A phenylalanine on one of the target's strands offers a broad aromatic face to an approaching helix. The target is an (S)-ureidoglycine aminohydrolase cupin domain-containing protein from Sordariomycetes, and the binder is a 71-residue minibinder.

Target sequence: MVFETRPRSDVFKVDATPGVPHVWYTEIFGSPATDSIKNPLTAAYLRIDKGPPVSPPVYAFDEAGIVIEGEVNFTDEAGNFATLYKGDTFLIRRGSKMIVSSNRHGVIFKCETQFMGQEIEVKVLGKSNL

Starting binder sequence: GPRPGLTEEEDRELLEEERPILLEALAAVKRKLDRSLERARGGSPAARREAAQDARNYPKFKPIVEDAIAN

Predicted starting complex, target first:
């Protein structure tokens, strides 16, 4: 197989992340963990609605992506902050400690330098009064 | 009120863990602002642009943190 596609309509047919009801994460395709390759790649969508900030573990991989809908806030351990809108791109290098949120609703397409199916526990930081 | 699926005690215990993380993140954004304001007093146009950006960013992040830790 030389390339793969995935219809947009199939990607968001998932339940919200357990324990994180305002975040949906869907792996689209990528390198299966059974492959013996050096440079794995996983493509994914992330949807985040308005709600408490979330923090993944310290990144063990690089991640690049683009906001395809709405807006997403990023903060890192150095105190950088940005709100990204549709069309804005980002790079998160391994070693980063990120906090992610949205003021309304955001959808990200992203590629991660890791195998598919890796469990990553995202911590919810607080609660919303809204 | 407590998050769905948690007792009041469980929710309080999580907030006690989460509060320092949120407050440290806000403090990091504030320290970056304070440093960039100090460099801007040194005068370069690039330093002033950075300080202006950080001054816009801090008030965007502050309410996000405050909302997350409010009871």
């Amino acid at each position: 197989m030389v390339f793969e596609t995935r219809p947009r309509s199939d990607v968001f047919k998932v339940d919200a992340t357990p324990g994180v009801p305002h975040v949906w994460y869907t792996e689209i395709f990528g390198s299966p963990a059974t492959d013996s390759i050096k440079n794995p790649l996983t493509a994914a969508y992330l949807r985040i609605d308005k709600g408490p900030p979330v923090s993944p573990p310290v990144y063990a991989f690089d991640e690049a992506g683009i906001v395809i809908e709405g807006e997403v806030n990023f903060t890192d351990e150095a105190g950088n902050f940005a709100t990204l809108y549709k069309g804005d791109t980002f790079l998160i290098r391994r070693g980063s400690k990120m906090i992610v949120s949205s003021n309304r609703h955001g959808v990200i397409f992203k590629c991660e330098t890791q195998f598919m199916g890796q469990e990553i526990e995202v911590k919810v930081l607080g609660k919303s009064n809204l | 009120g407590p998050r769905p699926g948690l007792t009041e005690e469980e929710d309080r215990e999580l907030l006690e863990e989460e509060r320092p993380i949120l407050l440290e993140a806000l403090a990091a954004v504030k320290r970056k602002l304070d440093r960039s304001l100090e460099r801007a007093r040194g005068g370069s146009p690039a330093a002033r642009r950075e300080a202006a950006q950080d001054a816009r960013n801090y008030p965007k992040f502050k309410p996000i943190v405050e909302d997350a830790i409010a009871n």

Every structure and outcome here is a computer prediction of the interface, and none is a laboratory measurement.

The binder's second helix meets that aromatic ring, the target's Phe81, with Asn57, Lys60, Phe61 and Ile64. Its first helix runs from the target's Lys123 to Lys127 segment across to Gly79 and Asn80. Each trial makes one swap in the working design, the best version so far.

## Trial 1: Ile64 to methionine

With methionine in place of Ile64, the binder's predicted affinity falls sharply. In the second helix, isoleucine rests against the target's Pro53 and Phe81. Methionine keeps Phe81 but trades Pro53 for Asn73, while the binder's Lys60 gains a hydrogen bond to Thr83. These shifts hardly explain so large a loss, though a compact, branched side chain may fit better than a flexible one. Isoleucine stays.

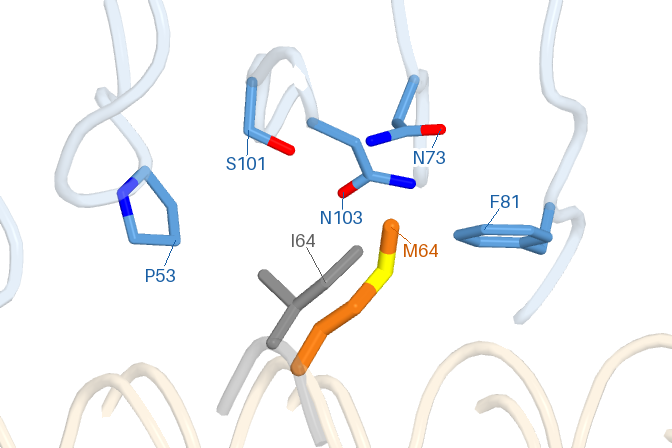
Methionine in place of Ile64, with the old side chain gray, the new one orange and target residues, including Pro53, Asn73 and Phe81, blue. These views use one predicted model apiece and draw its polar contacts as dashes; the text counts only contacts that most of the models share.

## Trial 2: Arg35 to tyrosine

According to the structural model, tyrosine in place of Arg35 leaves binding essentially unaffected. This first-helix arginine only grazes the target's Ala78, and tyrosine finds no lasting partner. The position seems too peripheral to matter, and the swap is not kept.

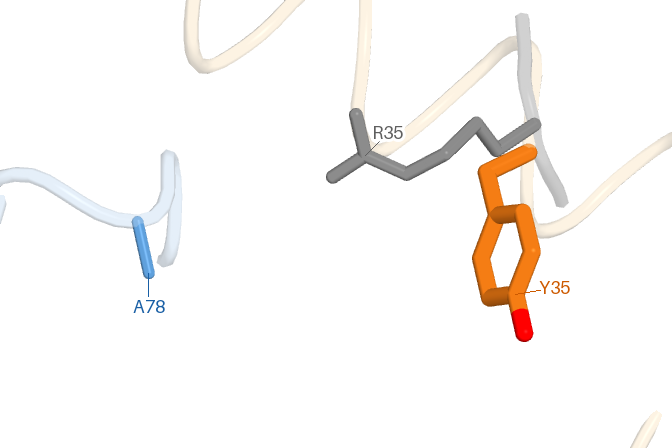
Tyrosine in place of Arg35, beside the target's Ala78.

## Trial 3: Gly1 to serine

Checked in silico, serine in place of Gly1 looks like an even trade. Both residues, at the tip of the binder's opening loop, hydrogen-bond to the target's Lys127 through their backbone. Such a bond needs no particular side chain, which probably explains the tolerance. Glycine remains.

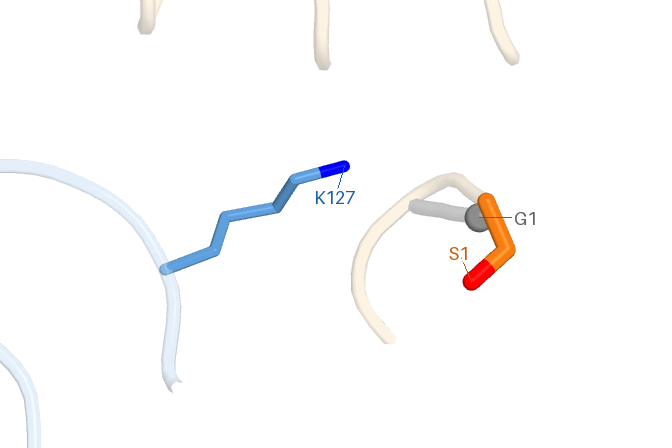
Serine in place of Gly1, beside the target's Lys127.

## Trial 4: Ile21 to leucine

The variant with leucine in place of Ile21 has a looser predicted grip than before. Isoleucine nestles from the first helix against the target's Lys123 and Leu125, whereas leucine merely brushes these and Ile99. The binder's Gly1 and Arg3 also lose their hydrogen bonds to Lys127 and Gly126. The two side chains are isomers, so the position of the branch appears to matter. Isoleucine is retained.

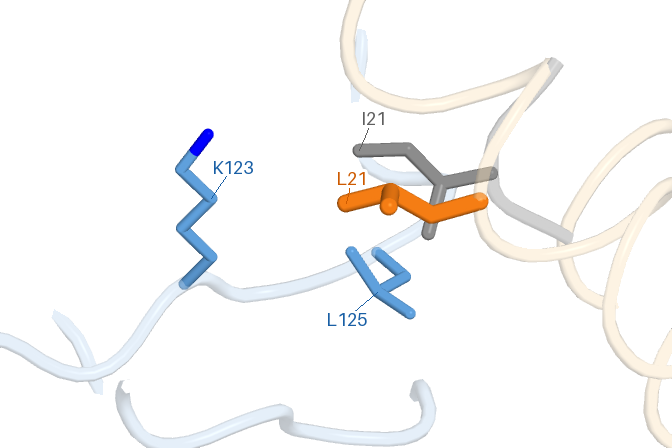
Leucine in place of Ile21, with the target's Lys123 and Leu125.

## Trial 5: Arg35 to valine

For valine in place of Arg35, predicted binding holds about level. The faint touch on the target's Ala78 disappears, as it does with tyrosine. Charged, aromatic and small aliphatic residues all serve equally, suggesting that the target asks little of this position. The working design is unchanged.

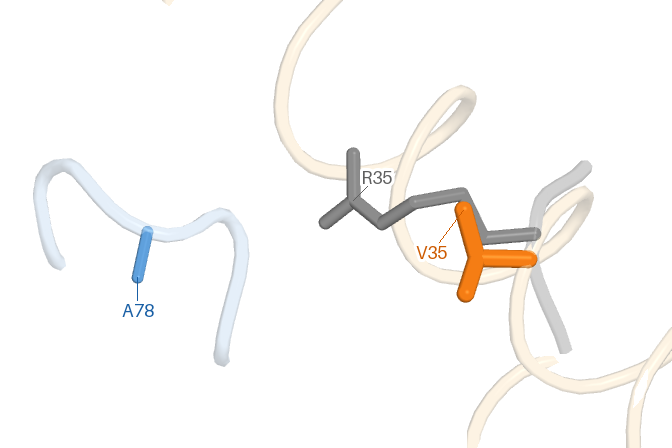
Valine in place of Arg35, near the target's Ala78.

## Trial 6: Lys32 to tryptophan

Where tryptophan stands in place of Lys32, computed affinity drops steeply. Lysine lies along the target's Gly79 and Asn80 from the first helix. With tryptophan, the binder has no reliably predicted placement, so its new contacts cannot be read. A slender, flexible chain may follow this surface in a way that a rigid double ring cannot. Lysine stays.

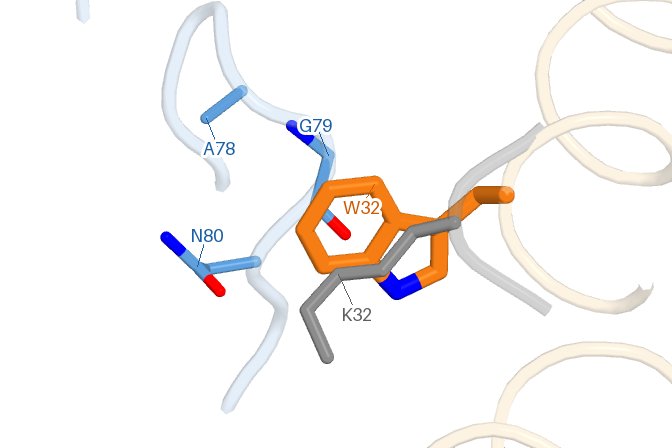
Tryptophan in place of Lys32, laid onto the earlier design's pose near the target's Ala78, Gly79 and Asn80.

## Trial 7: Ala28 to glutamate

In the structural model, glutamate in place of Ala28 makes little difference to binding. Alanine, in the first helix, skims the target's Glu77, Ala78 and Gly79. Glutamate settles against the latter two, and the binder's Asp67 gains a backbone hydrogen bond to Asn129. The extra contact may be offset by bringing a negative charge near Glu77. The swap is set aside.

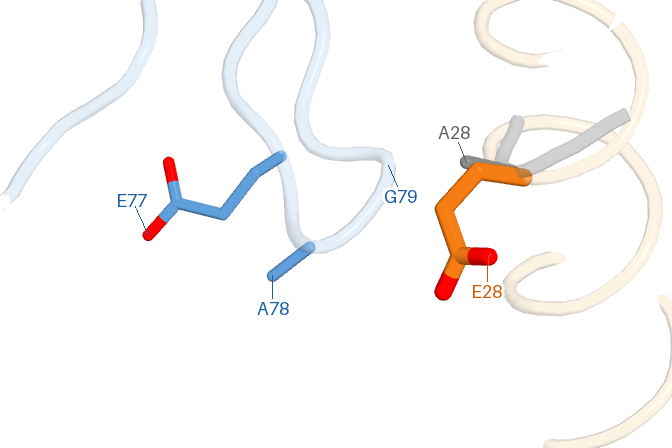
Glutamate in place of Ala28, with the target's Glu77, Ala78 and Gly79.

## Trial 8: Ala25 to arginine

Tested computationally, arginine in place of Ala25 looks like an upgrade. From the middle of the first helix, alanine scarcely reaches the target's Ile99. Arginine lies against Thr75, Asp76, Glu77 and Ile99 and hydrogen-bonds to the backbone of Thr75, Asp76 and Lys97. The binder's Val29 also meets Phe81.

Backbone carbonyl oxygens are natural partners for arginine's guanidinium group, and its long stem can cover nonpolar surface on the way to them. That combination probably accounts for the gain. Arg25 joins the working design.

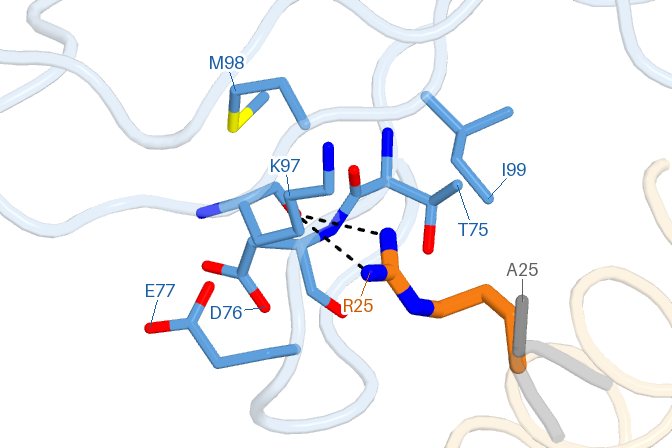
Arginine in place of Ala25, among the target's Thr75, Asp76, Glu77, Lys97 and Ile99.

## Trial 9: Pro63 to alanine

With alanine in place of Pro63, the modelled grip is no tighter or looser than before. Neither residue makes steady contact with the target from this spot in the second helix. The binder's Val29 slips off Phe81 at no evident cost, suggesting that this contact contributes little. Proline remains.

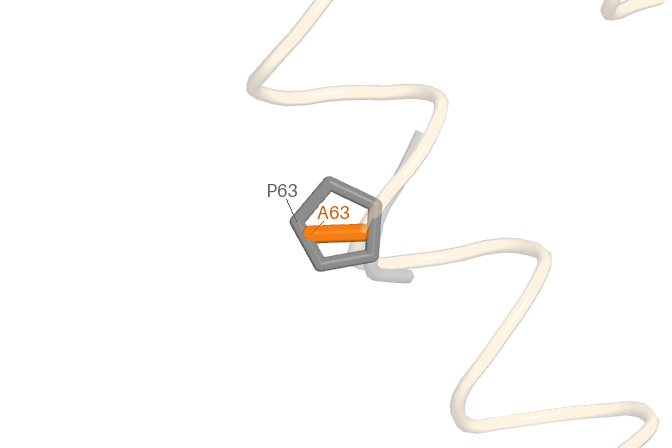
Alanine in place of Pro63, with no target residue close enough to draw.

## Trial 10: Glu18 to leucine

When leucine is put in place of Glu18, predicted binding worsens greatly. This first-helix glutamate leans on the target's Leu125 and hydrogen-bonds to the backbone of Gly126. The leucine variant settles into no dependable pose. Leucine can offer nonpolar contact but has no side-chain oxygen to accept a hydrogen bond, so a lost polar anchor is the likely cause. Glutamate stays.

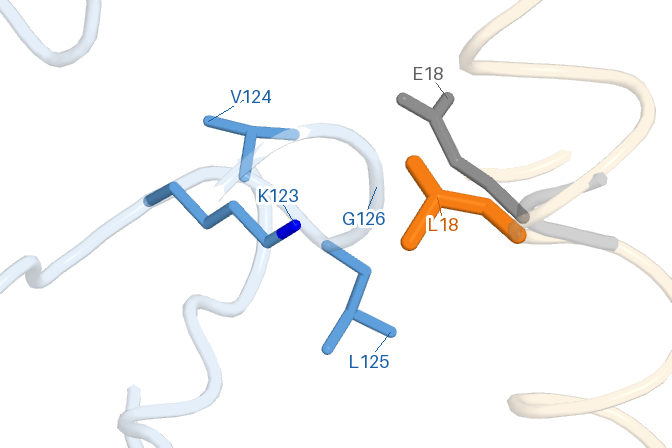
Leucine in place of Glu18, beside the target's Lys123, Val124, Leu125 and Gly126.

## Trial 11: Ile21 to tryptophan

With tryptophan in place of Ile21, expected affinity declines severely. The ring keeps the target's Leu125 and reaches Ser55, Lys97 and Ile99, but gives up Lys123. The binder's Leu22 also leaves Pro53, and Val29 leaves Phe81. Together with the leucine result, this suggests a spot fitted to isoleucine's shape, where a wider reach comes at the expense of neighboring contacts. Isoleucine is kept.

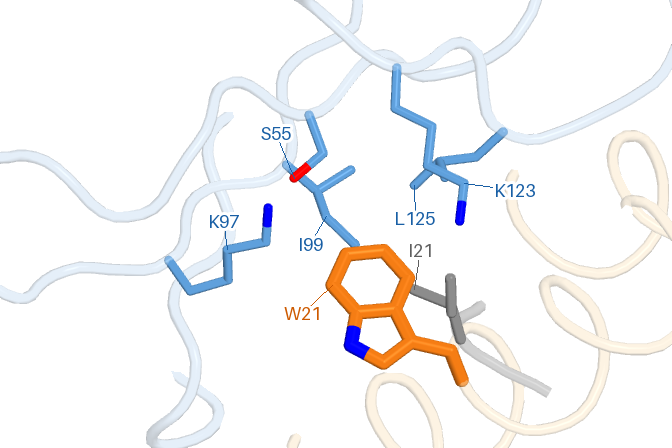
Tryptophan in place of Ile21, with the target's Ser55, Lys97, Ile99, Lys123 and Leu125.

## Trial 12: Ala27 to glycine

According to the model, glycine in place of Ala27 leaves binding much as it is. Neither residue engages the target, and the contact between the binder's Val29 and Phe81 again lapses. Glycine tends to loosen a helix, but the first helix appears to tolerate it here. The swap is not carried forward.

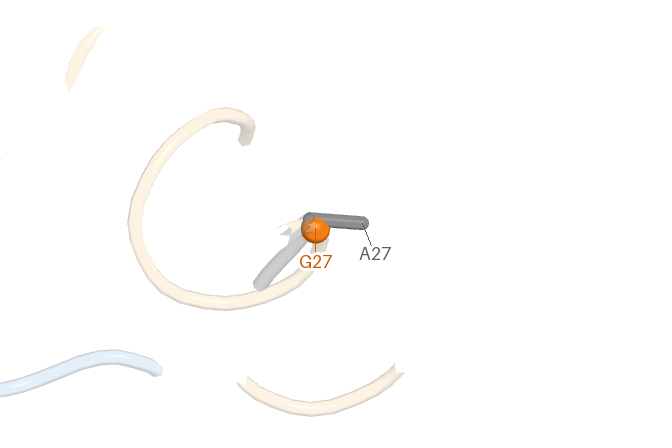
Glycine in place of Ala27, with no target residue near enough to show.

## Trial 13: Arg25 to serine

Assessed in silico, serine in place of Arg25 looks like a downgrade. The hydrogen bonds to the backbone of the target's Thr75, Asp76 and Lys97 vanish, leaving only glancing contact with Thr75 and Ile99. The binder's Val29 loses Phe81 too. Serine can donate a hydrogen bond but, like alanine, seems too short to span the gap. Arginine stays.

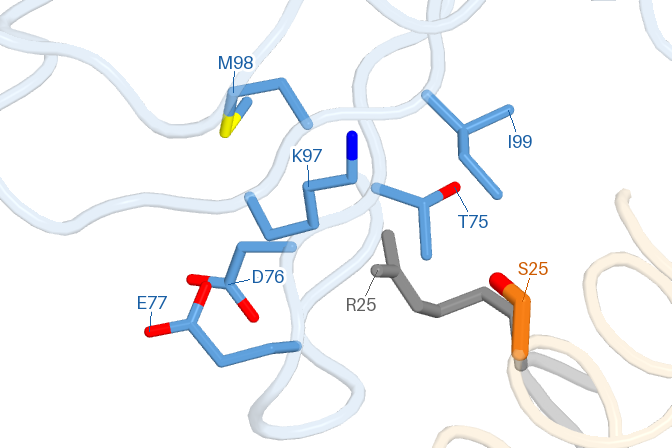
Serine in place of Arg25, facing the target's Thr75, Asp76, Lys97 and Ile99.

## Trial 14: Lys60 to tryptophan

The variant with tryptophan in place of Lys60 is predicted to grip about as firmly as before. Lysine rests on the target's Phe81. Tryptophan keeps that contact, touches Asn103 and makes hydrogen bonds with Asn73 and Thr83, while the binder's Ala68 loses Pro53. There is apparently room for a large ring here, but the added contacts bring no net benefit. Lysine is retained.

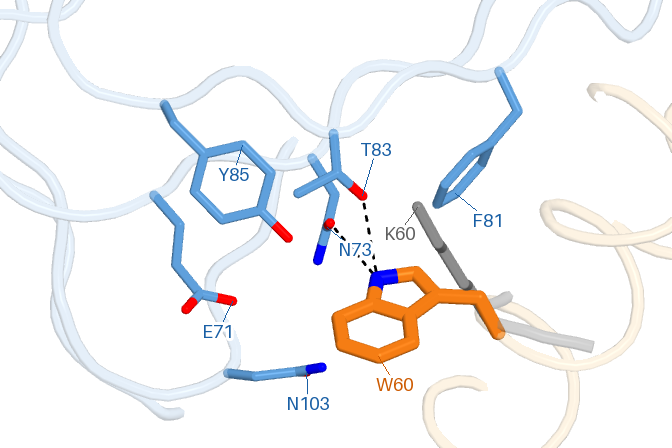
Tryptophan in place of Lys60, with the target's Asn73, Phe81, Thr83 and Asn103.

## Trial 15: Pro20 to alanine

For alanine in place of Pro20, computed binding improves. Neither residue holds a contact with the target. Nearby, the binder's Glu18 gains Val124, while Val29 loses Phe81 and Ala68 loses its backbone hydrogen bond to Lys127.

These contacts alone do not explain the gain. Proline lacks the amide hydrogen needed for helical hydrogen bonding, so alanine may steady the stretch of the first helix that presents Glu18 and Ile21. Ala20 enters the working design alongside Arg25.

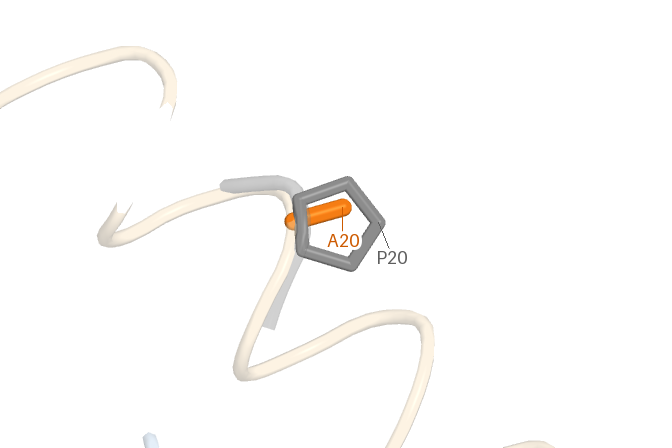
Alanine in place of Pro20, with no target residue within drawing range.

## Trial 16: Lys32 to aspartate

Where aspartate is used in place of Lys32, predicted affinity plunges. Lysine's contacts with the target's Gly79 and Asn80 give way to an uncertain placement of the whole binder. Aspartate and tryptophan both lack lysine's long, flexible chain and its positive charge, which may suit the neighborhood of Asp76 and Glu77. The trials do not separate shape from charge. Lysine remains.

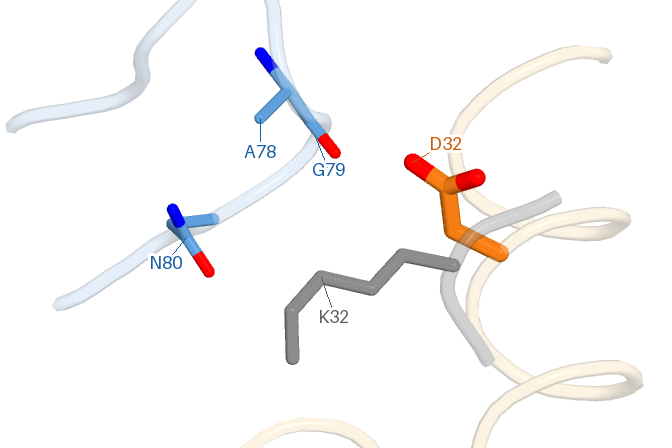
Aspartate in place of Lys32, overlaid on the earlier design's pose beside the target's Ala78, Gly79 and Asn80.

## Trial 17: Arg25 to proline

The structural model finds that proline in place of Arg25 greatly decreases binding. Proline touches only the target's Ile99, and arginine's hydrogen bonds are gone. Farther away, the binder's Gly1, Asp11 and Leu15 all release Lys127. Proline shares serine's short reach and may also distort the helix, which would explain the heavier loss. Arginine is kept.

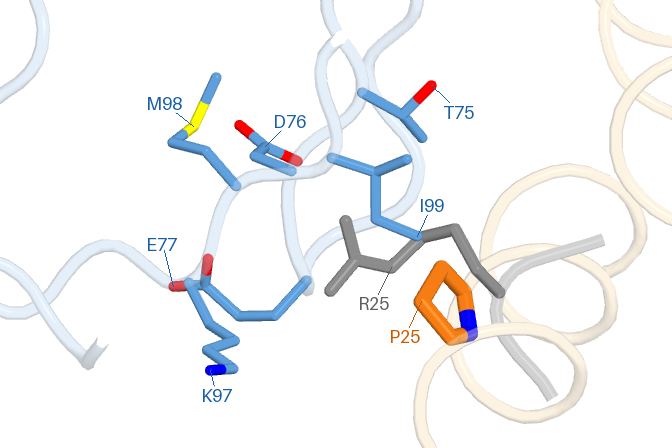
Proline in place of Arg25, opposite the target's Thr75, Asp76, Lys97 and Ile99.

## What the target asks of a binder

The best design overall carries arginine in place of Ala25 and alanine in place of Pro20. Its predicted binding is far better than the starting binder's, and its interface is modelled with confidence.

Final binder sequence: GPRPGLTEEEDRELLEEERAILLERLAAVKRKLDRSLERARGGSPAARREAAQDARNYPKFKPIVEDAIAN

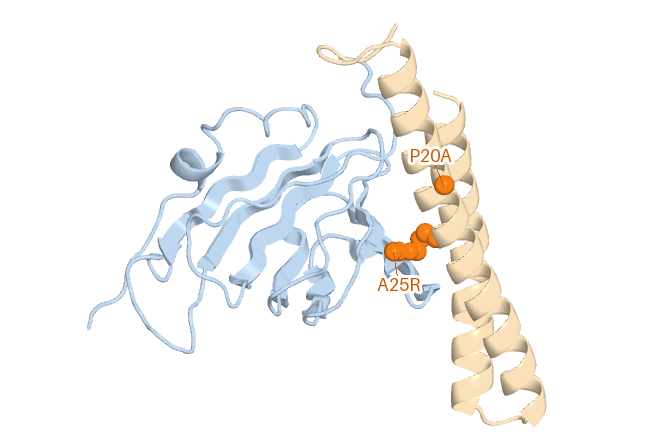
The whole final complex, with the target pale blue, the binder pale orange and the side chains that differ from the start as orange spheres.

The predictions favor a first helix with well-matched anchors. At binder position 25, they favor a long hydrogen-bond donor, arginine, that reaches the backbone of the target's Thr75, Asp76 and Lys97. They also favor glutamate at 18 for the backbone of Gly126, isoleucine at 21 against Lys123 and Leu125, and lysine at 32 along Gly79 and Asn80. The binder's Asp11 and Glu17 form salt bridges with Lys127 and Lys123, though neither is tested by a swap.

In the second helix, Asn57, Lys60, Phe61 and Ile64 gather around the target's Phe81, with isoleucine preferred to methionine at 64. Binder positions 1, 27, 28, 35, 60 and 63 accept the swaps tried without predicted gain.

The predictions argue against proline at 20 or 25, short side chains at 25, leucine at 18 or 21, tryptophan at 21 or 32, and aspartate at 32. Overall, they favor side chains of the right reach and shape, on a well-formed helix, over added bulk.